The surface this nanobody covers on ribosomal protein uL24 from Malacoplasma is built mostly from strands and loops. It includes a hydrophobic group of phenylalanine, leucine, isoleucine, valine and proline side chains, along with a basic stretch rich in arginine and lysine. The target is a component of the large ribosomal subunit.

Target sequence: MQRLKKGDKVRVISGSEKGKEGIILQVFPELNTAQVEGVNVRKRHKKANQENQEGGIVDIAVPLNMSKLALIDNKAKGKTTRIKYGFDKNNKKVRISKISNSEIGSK

Starting nanobody: QVQLVESGGGLVQPGGSLRLSCAASGFSFSNYFMIWVRQAPGKGPEWIAYIYDELPENRDDSTKGRFTISRDNAKNTLYLQMTSLKPEDTALYYCARLSIYDDGRTYRGPGTQVTVSS

Folding the sequences together gives this model.
Amino acid sequence: MQRLKKGDKVRVISGSEKGKEGIILQVFPELNTAQVEGVNVRKRHKKANQENQEGGIVDIAVPLNMSKLALIDNKAKGKTTRIKYGFDKNNKKVRISKISNSEIGSK
Amino acid sequence: QVQLVESGGGLVQPGGSLRLSCAASGFSFSNYFMIWVRQAPGKGPEWIAYIYDELPENRDDSTKGRFTISRDNAKNTLYLQMTSLKPEDTALYYCARLSIYDDGRTYRGPGTQVTVSS
């Protein structure tokens, strides 16, 4: 089970993007990287082609190593947390915040 | 079917140079974020550099200024120019396509071995 998943709110804890927060857009497990909205954004010139005549400058959130990311626990006043694993009532493996002891992603 | 095939690896002495190639087929090459990754024995994958359009960016400080990623979209080929090679650069090198805004899958080749030894 992946520590971080699409939809998780995370904070960058090291490197040039340290302190930024965002939602995970996509995880790339084979590279141990994740794409985070608003983090590591680069502007690139998109060339016009047969399918897209407009072209222009686009923003690309470049994936970063997940070791630089910490999960934000909304139930712990937005503090970053480590996780542990448990099971829900249907025997599904779930992630549990070590700070709040609440399931990650539950409301 | 997405296919990536690396070539150009080999045995080289410290201080030497190599140019790796990655031949791509089965997808619209020019539309994809392409990367070079290396993996030494017993180590996790290390993302070296990426290129989305023709503007390369190196992500690994240890290879900055020594390794240059480039692409030739007319030939569906990705390149990694390596200079000032060190024994610590010894690894399996592979190219990968990241599907940032597509199916979310990572497609990689089998890799080409680079060995830097005196």
């Amino acid at each position: 089970m992946q520590r971080l998943k699409k939809g998780d709110k995370v904070r960058v804890i090291s490197g040039s993007e340290k302190g930024k927060e965002g939602i995970i857009l996509q995880v790339f497990p084979e590279l141990n990287t994740a794409q985070v909205e608003g983090v590591n954004v680069r502007k690139r010139h998109k060339k016009a082609n047969q399918e897209n005549q407009e072209g222009g400058i686009v923003d690309i959130a470049v994936p970063l190593n997940m070791s630089k990311l910490a999960l934000i626990d909304n139930k712990a006043k937005g503090k970053t947390t480590r996780i542990k694993y448990g099971f829900d009532k249907n025997n599904k493996k779930v992630r549990i915040s070590k700070i709040s002891n609440s399931e990650i992603g539950s409301k | 079917q997405v296919q990536l095939v690396e070539s150009g690896g080999g045995l080289v002495q410290p201080g030497g140079s190599l140019r790796l190639s990655c031949a791509a087929s089965g997808f619209s090459f020019s539309n994809y974020f392409m990367i070079w990754v290396r993996q030494a024995p017993g180590k996790g994958p290390e993302w070296i550099a990426y290129i989305y359009d023709e503007l390369p960016e190196n992500r690994d400080d240890s290879t900055k200024g020594r390794f240059t990623i480039s692409r030739d979209n007319a030939k569906n080929t990705l390149y990694l120019q390596m200079t000032s090679l060190k024994p610590e650069d010894t690894a399996l090198y592979y190219c990968a396509r990241l599907s940032i805004y597509d199916d979310g899958r990572t497609y990689r080749g089998p890799g080409t071995q680079v060995t830097v030894s005196s």

All structures and binding effects described here are computed predictions, and none has been measured. Residues are numbered sequentially along each chain, without an antibody numbering scheme. Each design makes one substitution in the best nanobody so far, called the reference, and is compared with it.

Q: The binder's S99, in CDR3, only grazes target Q26. What does S99G do?

A: The design ranks higher and becomes the reference. G99 lightly touches target F28, and binder G104 loses its backbone hydrogen bond to target Q26. These contacts don't explain the gain, though glycine may let the loop settle more comfortably.

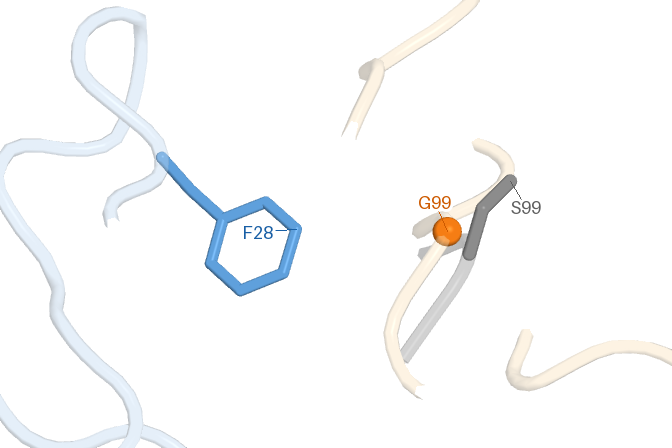
S99G beside target F28, with the old side chain in gray, the new one in orange and the target's residues in blue. Each close-up shows one of several predicted models, with close polar atoms joined by dashes; a bond that most other predictions lack is treated as absent in the text.

Q: Further along CDR3, G104 brushes target Q26, V27 and F28. How does G104S fare?

A: It ranks far lower, and no reliable binding pose emerges. The loop may need a backbone shape that favors glycine, or may lack room for a side chain.

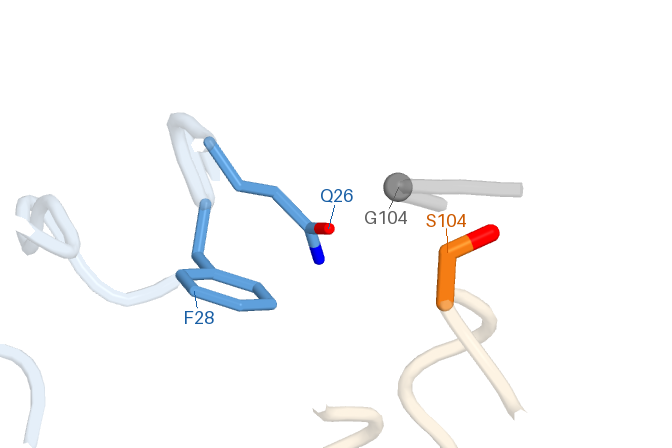
G104S with target Q26 and F28.

Q: T106 in CDR3 makes slight contact with target F28 and E30. What happens with T106A?

A: Predicted binding is reduced, and the nanobody's placement becomes uncertain. Alanine drops threonine's hydroxyl and methyl groups, so it probably reaches less of the target.

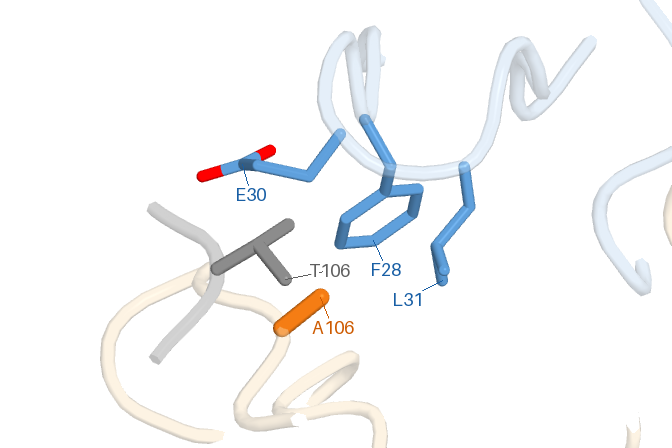
T106A with target F28, E30 and L31.

Q: E57 in CDR2 lies against target R42 and forms salt bridges with both it and R44. What is the effect of E57Y?

A: The design ranks far worse, with no convincing complex. Neutral tyrosine cannot form salt bridges, which suggests that a negative charge facing these arginines matters.

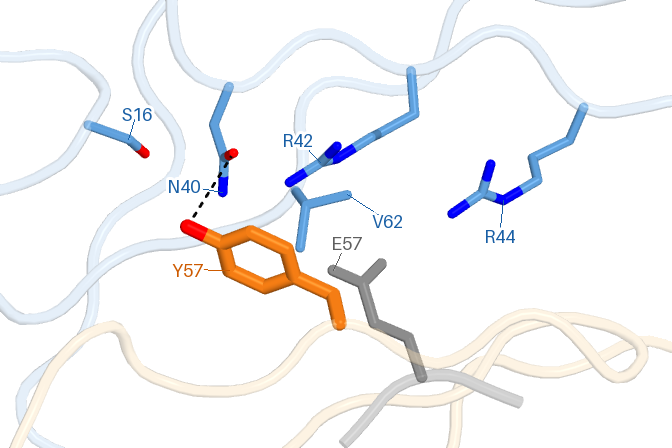
E57Y with target residues including R42, R44 and V62.

Q: G104E puts an acid where the binder's glycine skims target Q26, V27 and F28. Where does it rank?

A: Far below the reference, and without a dependable pose. Serine and glutamate differ in size and charge yet both do badly, so losing glycine is the likely problem.

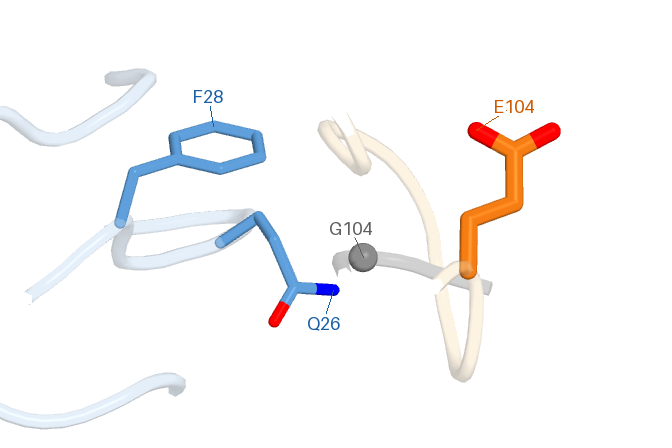
G104E laid onto the reference's pose, with target Q26 and F28.

Q: L98 in CDR3 rests against target F28 and L31. How does L98W compare?

A: Predicted binding is greatly reduced, and the binder cannot be placed with confidence. Tryptophan is also hydrophobic, so the trouble is probably its bulk in a space that suits leucine.

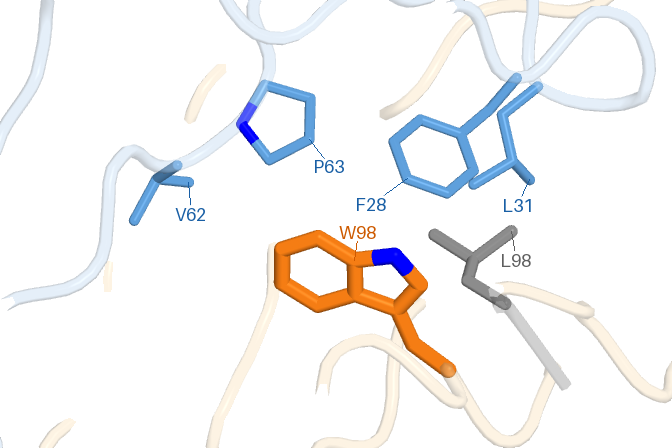
L98W with target F28, L31, V62 and P63.

Q: L55 in CDR2 just reaches target R44. What comes of swapping it for its isomer, with L55I?

A: This design ranks lower, and I55 keeps no consistent contact with the target. Branching closer to the backbone may change the side chain's reach, but so faint a contact explains little.

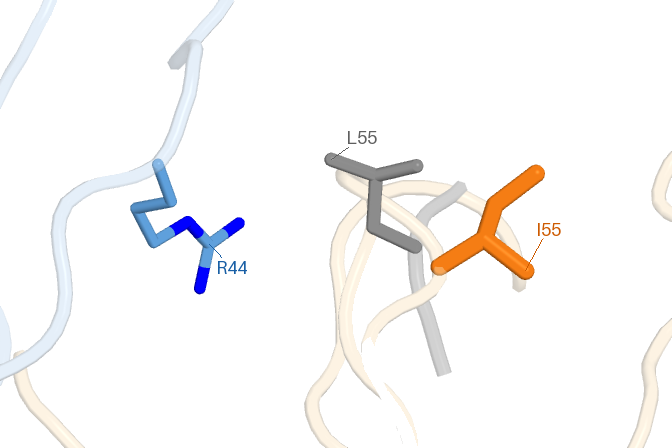
L55I with target R44.

Q: I100 in CDR3 sits against target F28, Q35 and P63. What does I100Q change?

A: It ranks far worse and yields no trustworthy pose. A polar amide is probably a poor replacement for a hydrocarbon lying against phenylalanine and proline rings.

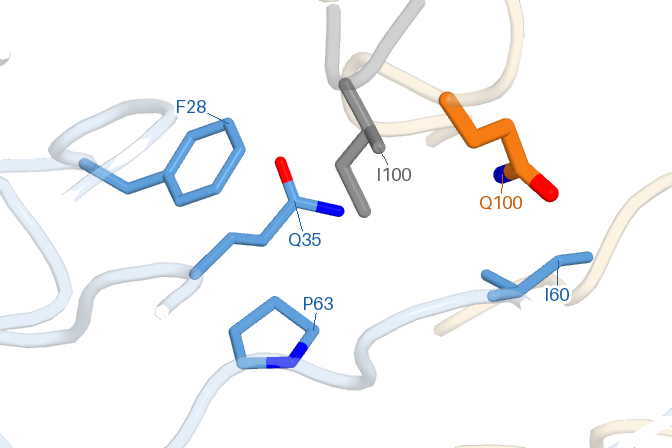
I100Q with target F28, Q35, I60 and P63.

Q: T106I replaces the hydroxyl of the binder's threonine, a residue that grazes target F28 and E30, with an ethyl group. What is the result?

A: Predicted binding is improved, and the reference now carries S99G and T106I. I106 packs against target L31, which also gains a contact with binder W47 and loses one with binder I35. Since alanine ranks below threonine and isoleucine above it, this position seems to reward a larger nonpolar side chain.

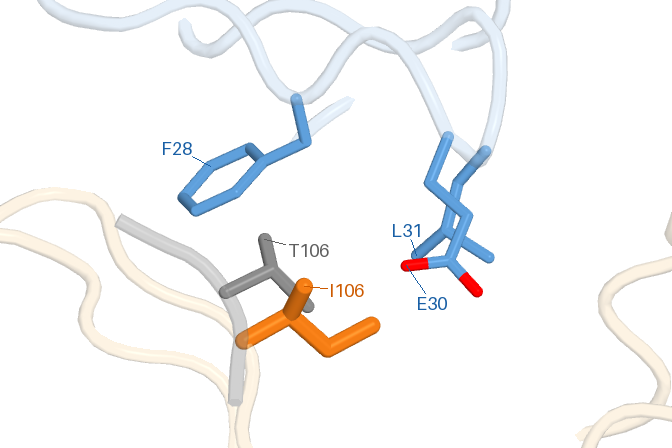
T106I with target F28, E30 and L31.

Q: Y50 in CDR2 leans on target V62. How does Y50Q do?

A: The design ranks far lower, with no well-defined complex. Glutamine lacks the broad ring that presumably covers this hydrophobic valine.

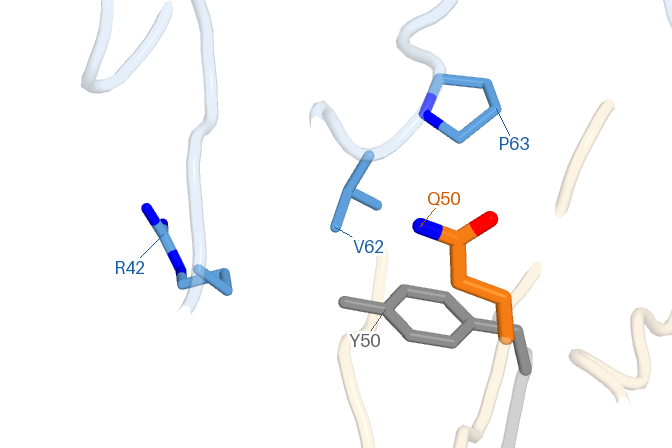
Y50Q with target R42, V62 and P63.

Q: E54 in CDR2 has no lasting contact with the target. What follows from shortening it with E54D?

A: Predicted binding is essentially unchanged, so the reference keeps E54. D54 finds no regular partner either, although binder L55 now packs against target R44. Keeping the same charge at an unengaged position probably disturbs little.

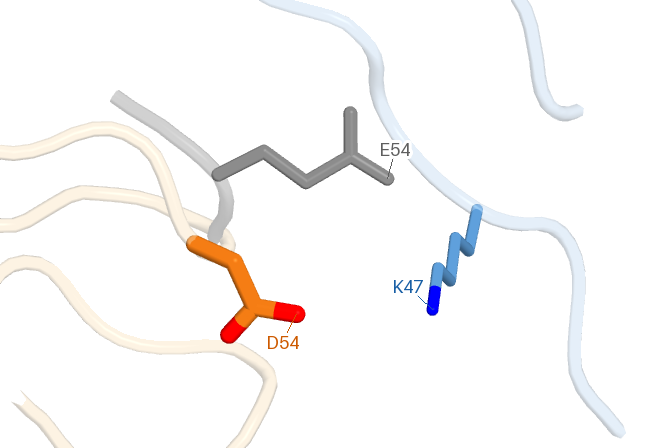
E54D near target K47, with the reference laid onto the new pose.

Q: R59 in CDR2 donates a hydrogen bond to the backbone of target P63. What does R59A do?

A: It ranks worse. A59 no longer engages the target, and binder Y101 loses its contact with target Q35. Arginine's long reach to the backbone likely helps hold the nanobody in position.

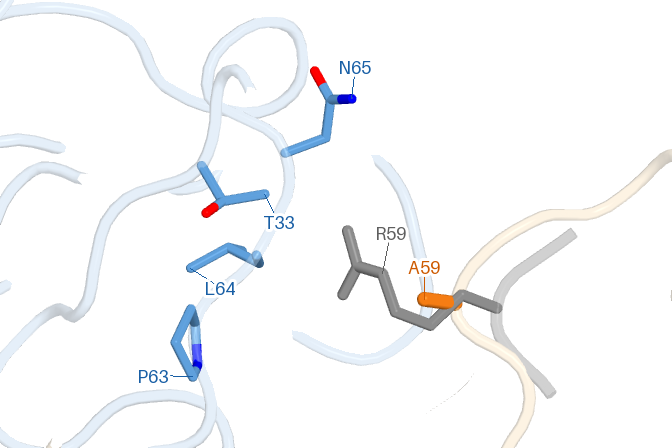
R59A with target T33, P63, L64 and N65.

Q: Y52 in CDR2 packs against target R44 and I60. Where does Y52R land?

A: It ranks far lower, and its pose is unresolved. The substitution removes an aromatic ring and puts a positive charge beside a target arginine, and either could be costly.

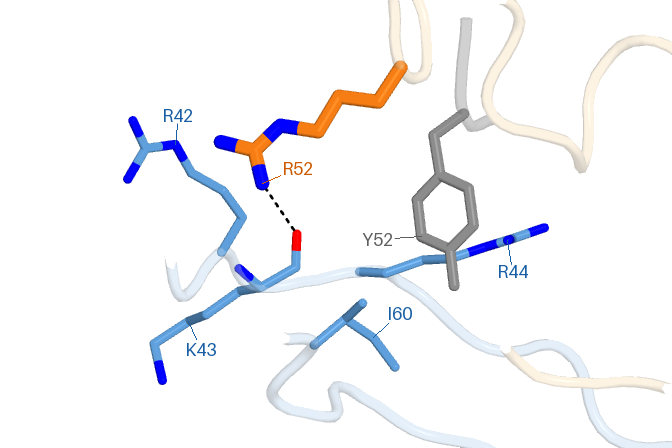
Y52R with target R42, K43, R44 and I60.

Q: In the reference containing I106, binder E57 forms a salt bridge with target R42. How does E57Y fare in this background?

A: Predicted binding is again sharply reduced, with no reliable pose. Seeing this in both backgrounds strengthens the inference that the charge pairing matters.

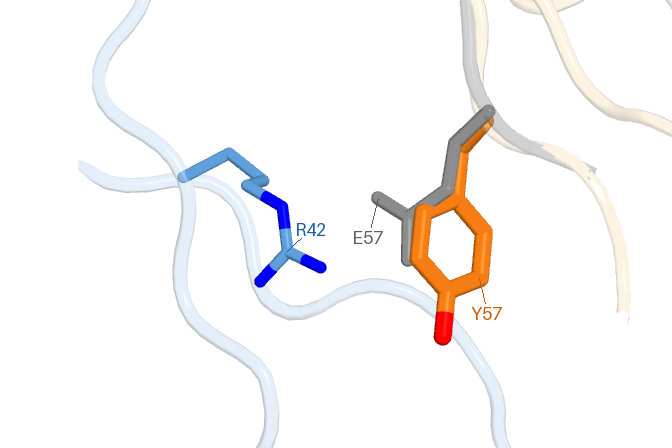
E57Y laid onto the reference's pose, with target R42.

Q: Y50W puts a larger ring system where the binder's tyrosine meets target V62. What happens?

A: The design ranks far higher, and Y50W joins S99G and T106I in the reference. W50 keeps the contact with target V62 and also reaches R42 and R44. Nearby, binder Y52 gains target K46, and binder L55 packs against target R44. The indole may cover the valine while offering its face to the arginines, which would fit the order of tryptophan over tyrosine over glutamine.

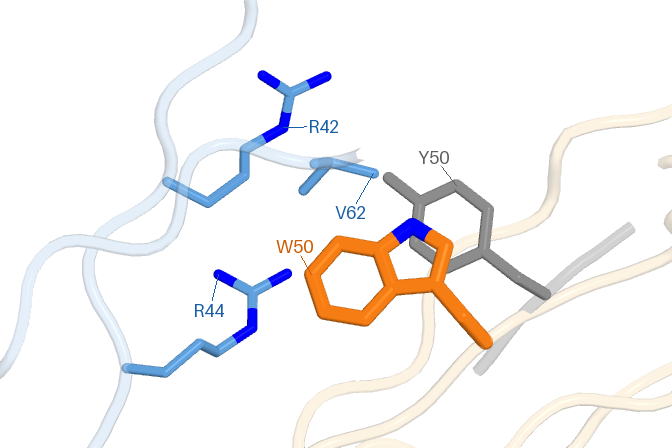
Y50W with target R42, R44 and V62.

Q: G99 in CDR3 lightly touches target Q26 and F28. What is the effect of G99Y?

A: It ranks far worse. Y99 makes no stable contact with the target. Binder D102 gains a backbone hydrogen bond to target Q26, but binder I100 comes off target F28. Target K47 also loses its backbone hydrogen bond with binder N31 and its salt bridge with binder E54. With glycine ahead of both serine and tyrosine, a side chain here probably strains the loop, and a large one may shift the whole nanobody.

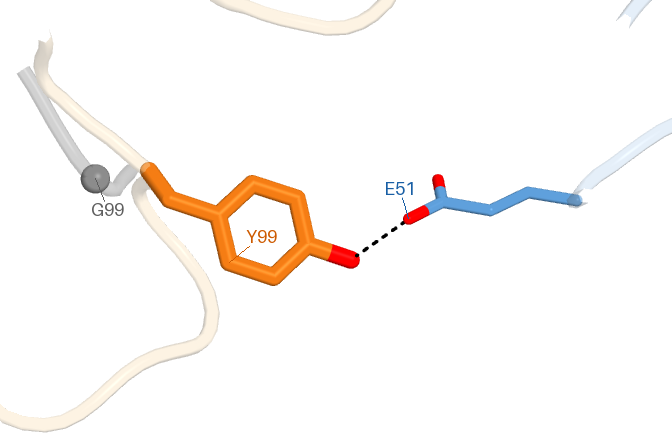
G99Y with target E51.

Q: The binder's Y52 now lies against target R44, K46 and I60. How does Y52K compare?

A: Predicted binding is greatly reduced, and no clear pose is found. Lysine, like arginine, trades the ring for a positive charge beside basic target residues. Repulsion and lost packing are both plausible, and these designs cannot separate them.

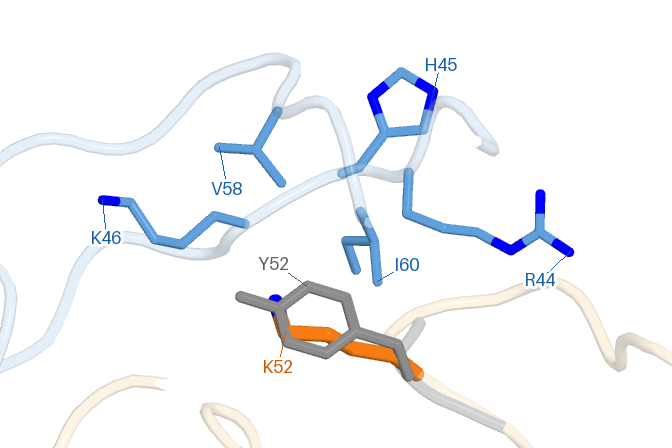
Y52K laid onto the reference's pose, with target residues including R44, K46 and I60.

The best design overall combines Y50W, S99G and T106I. It ranks far higher than the start, and its interface is predicted with confidence.

Final nanobody: QVQLVESGGGLVQPGGSLRLSCAASGFSFSNYFMIWVRQAPGKGPEWIAWIYDELPENRDDSTKGRFTISRDNAKNTLYLQMTSLKPEDTALYYCARLGIYDDGRIYRGPGTQVTVSS

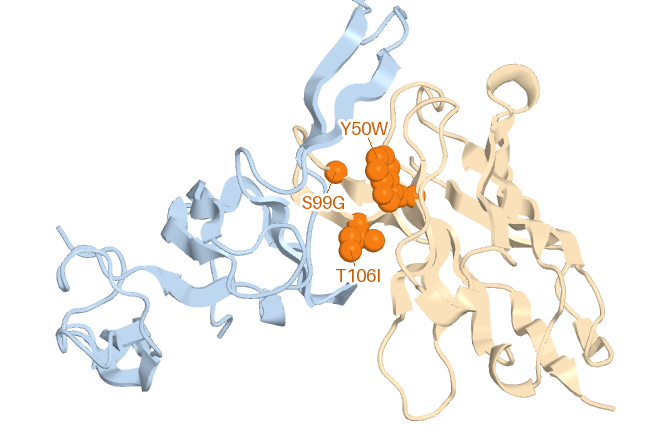
The whole final complex, with the target in pale blue, the binder in pale orange and the side chains that differ from the start as orange spheres.

Against the target's basic stretch, the predictions favor aromatic and acidic side chains. Binder W50 and Y52 cover target R42, R44 and K46 along with I60 and V62. Binder E57 pairs with both arginines, while D53 and E54 add modelled salt bridges to target R44 and K47. Binder R59 supplies a hydrogen bond to the backbone of target P63.

Around target F28, L31 and P63, they favor the binder's branched aliphatic L98, I100 and I106, with glycines at 99 and 104. The things to avoid in the binder are a positive charge in place of the ring at 52, loss of the acid at 57, glutamine at 50 or 100, alanine at 59 or 106, and added bulk at 98, 99 or 104.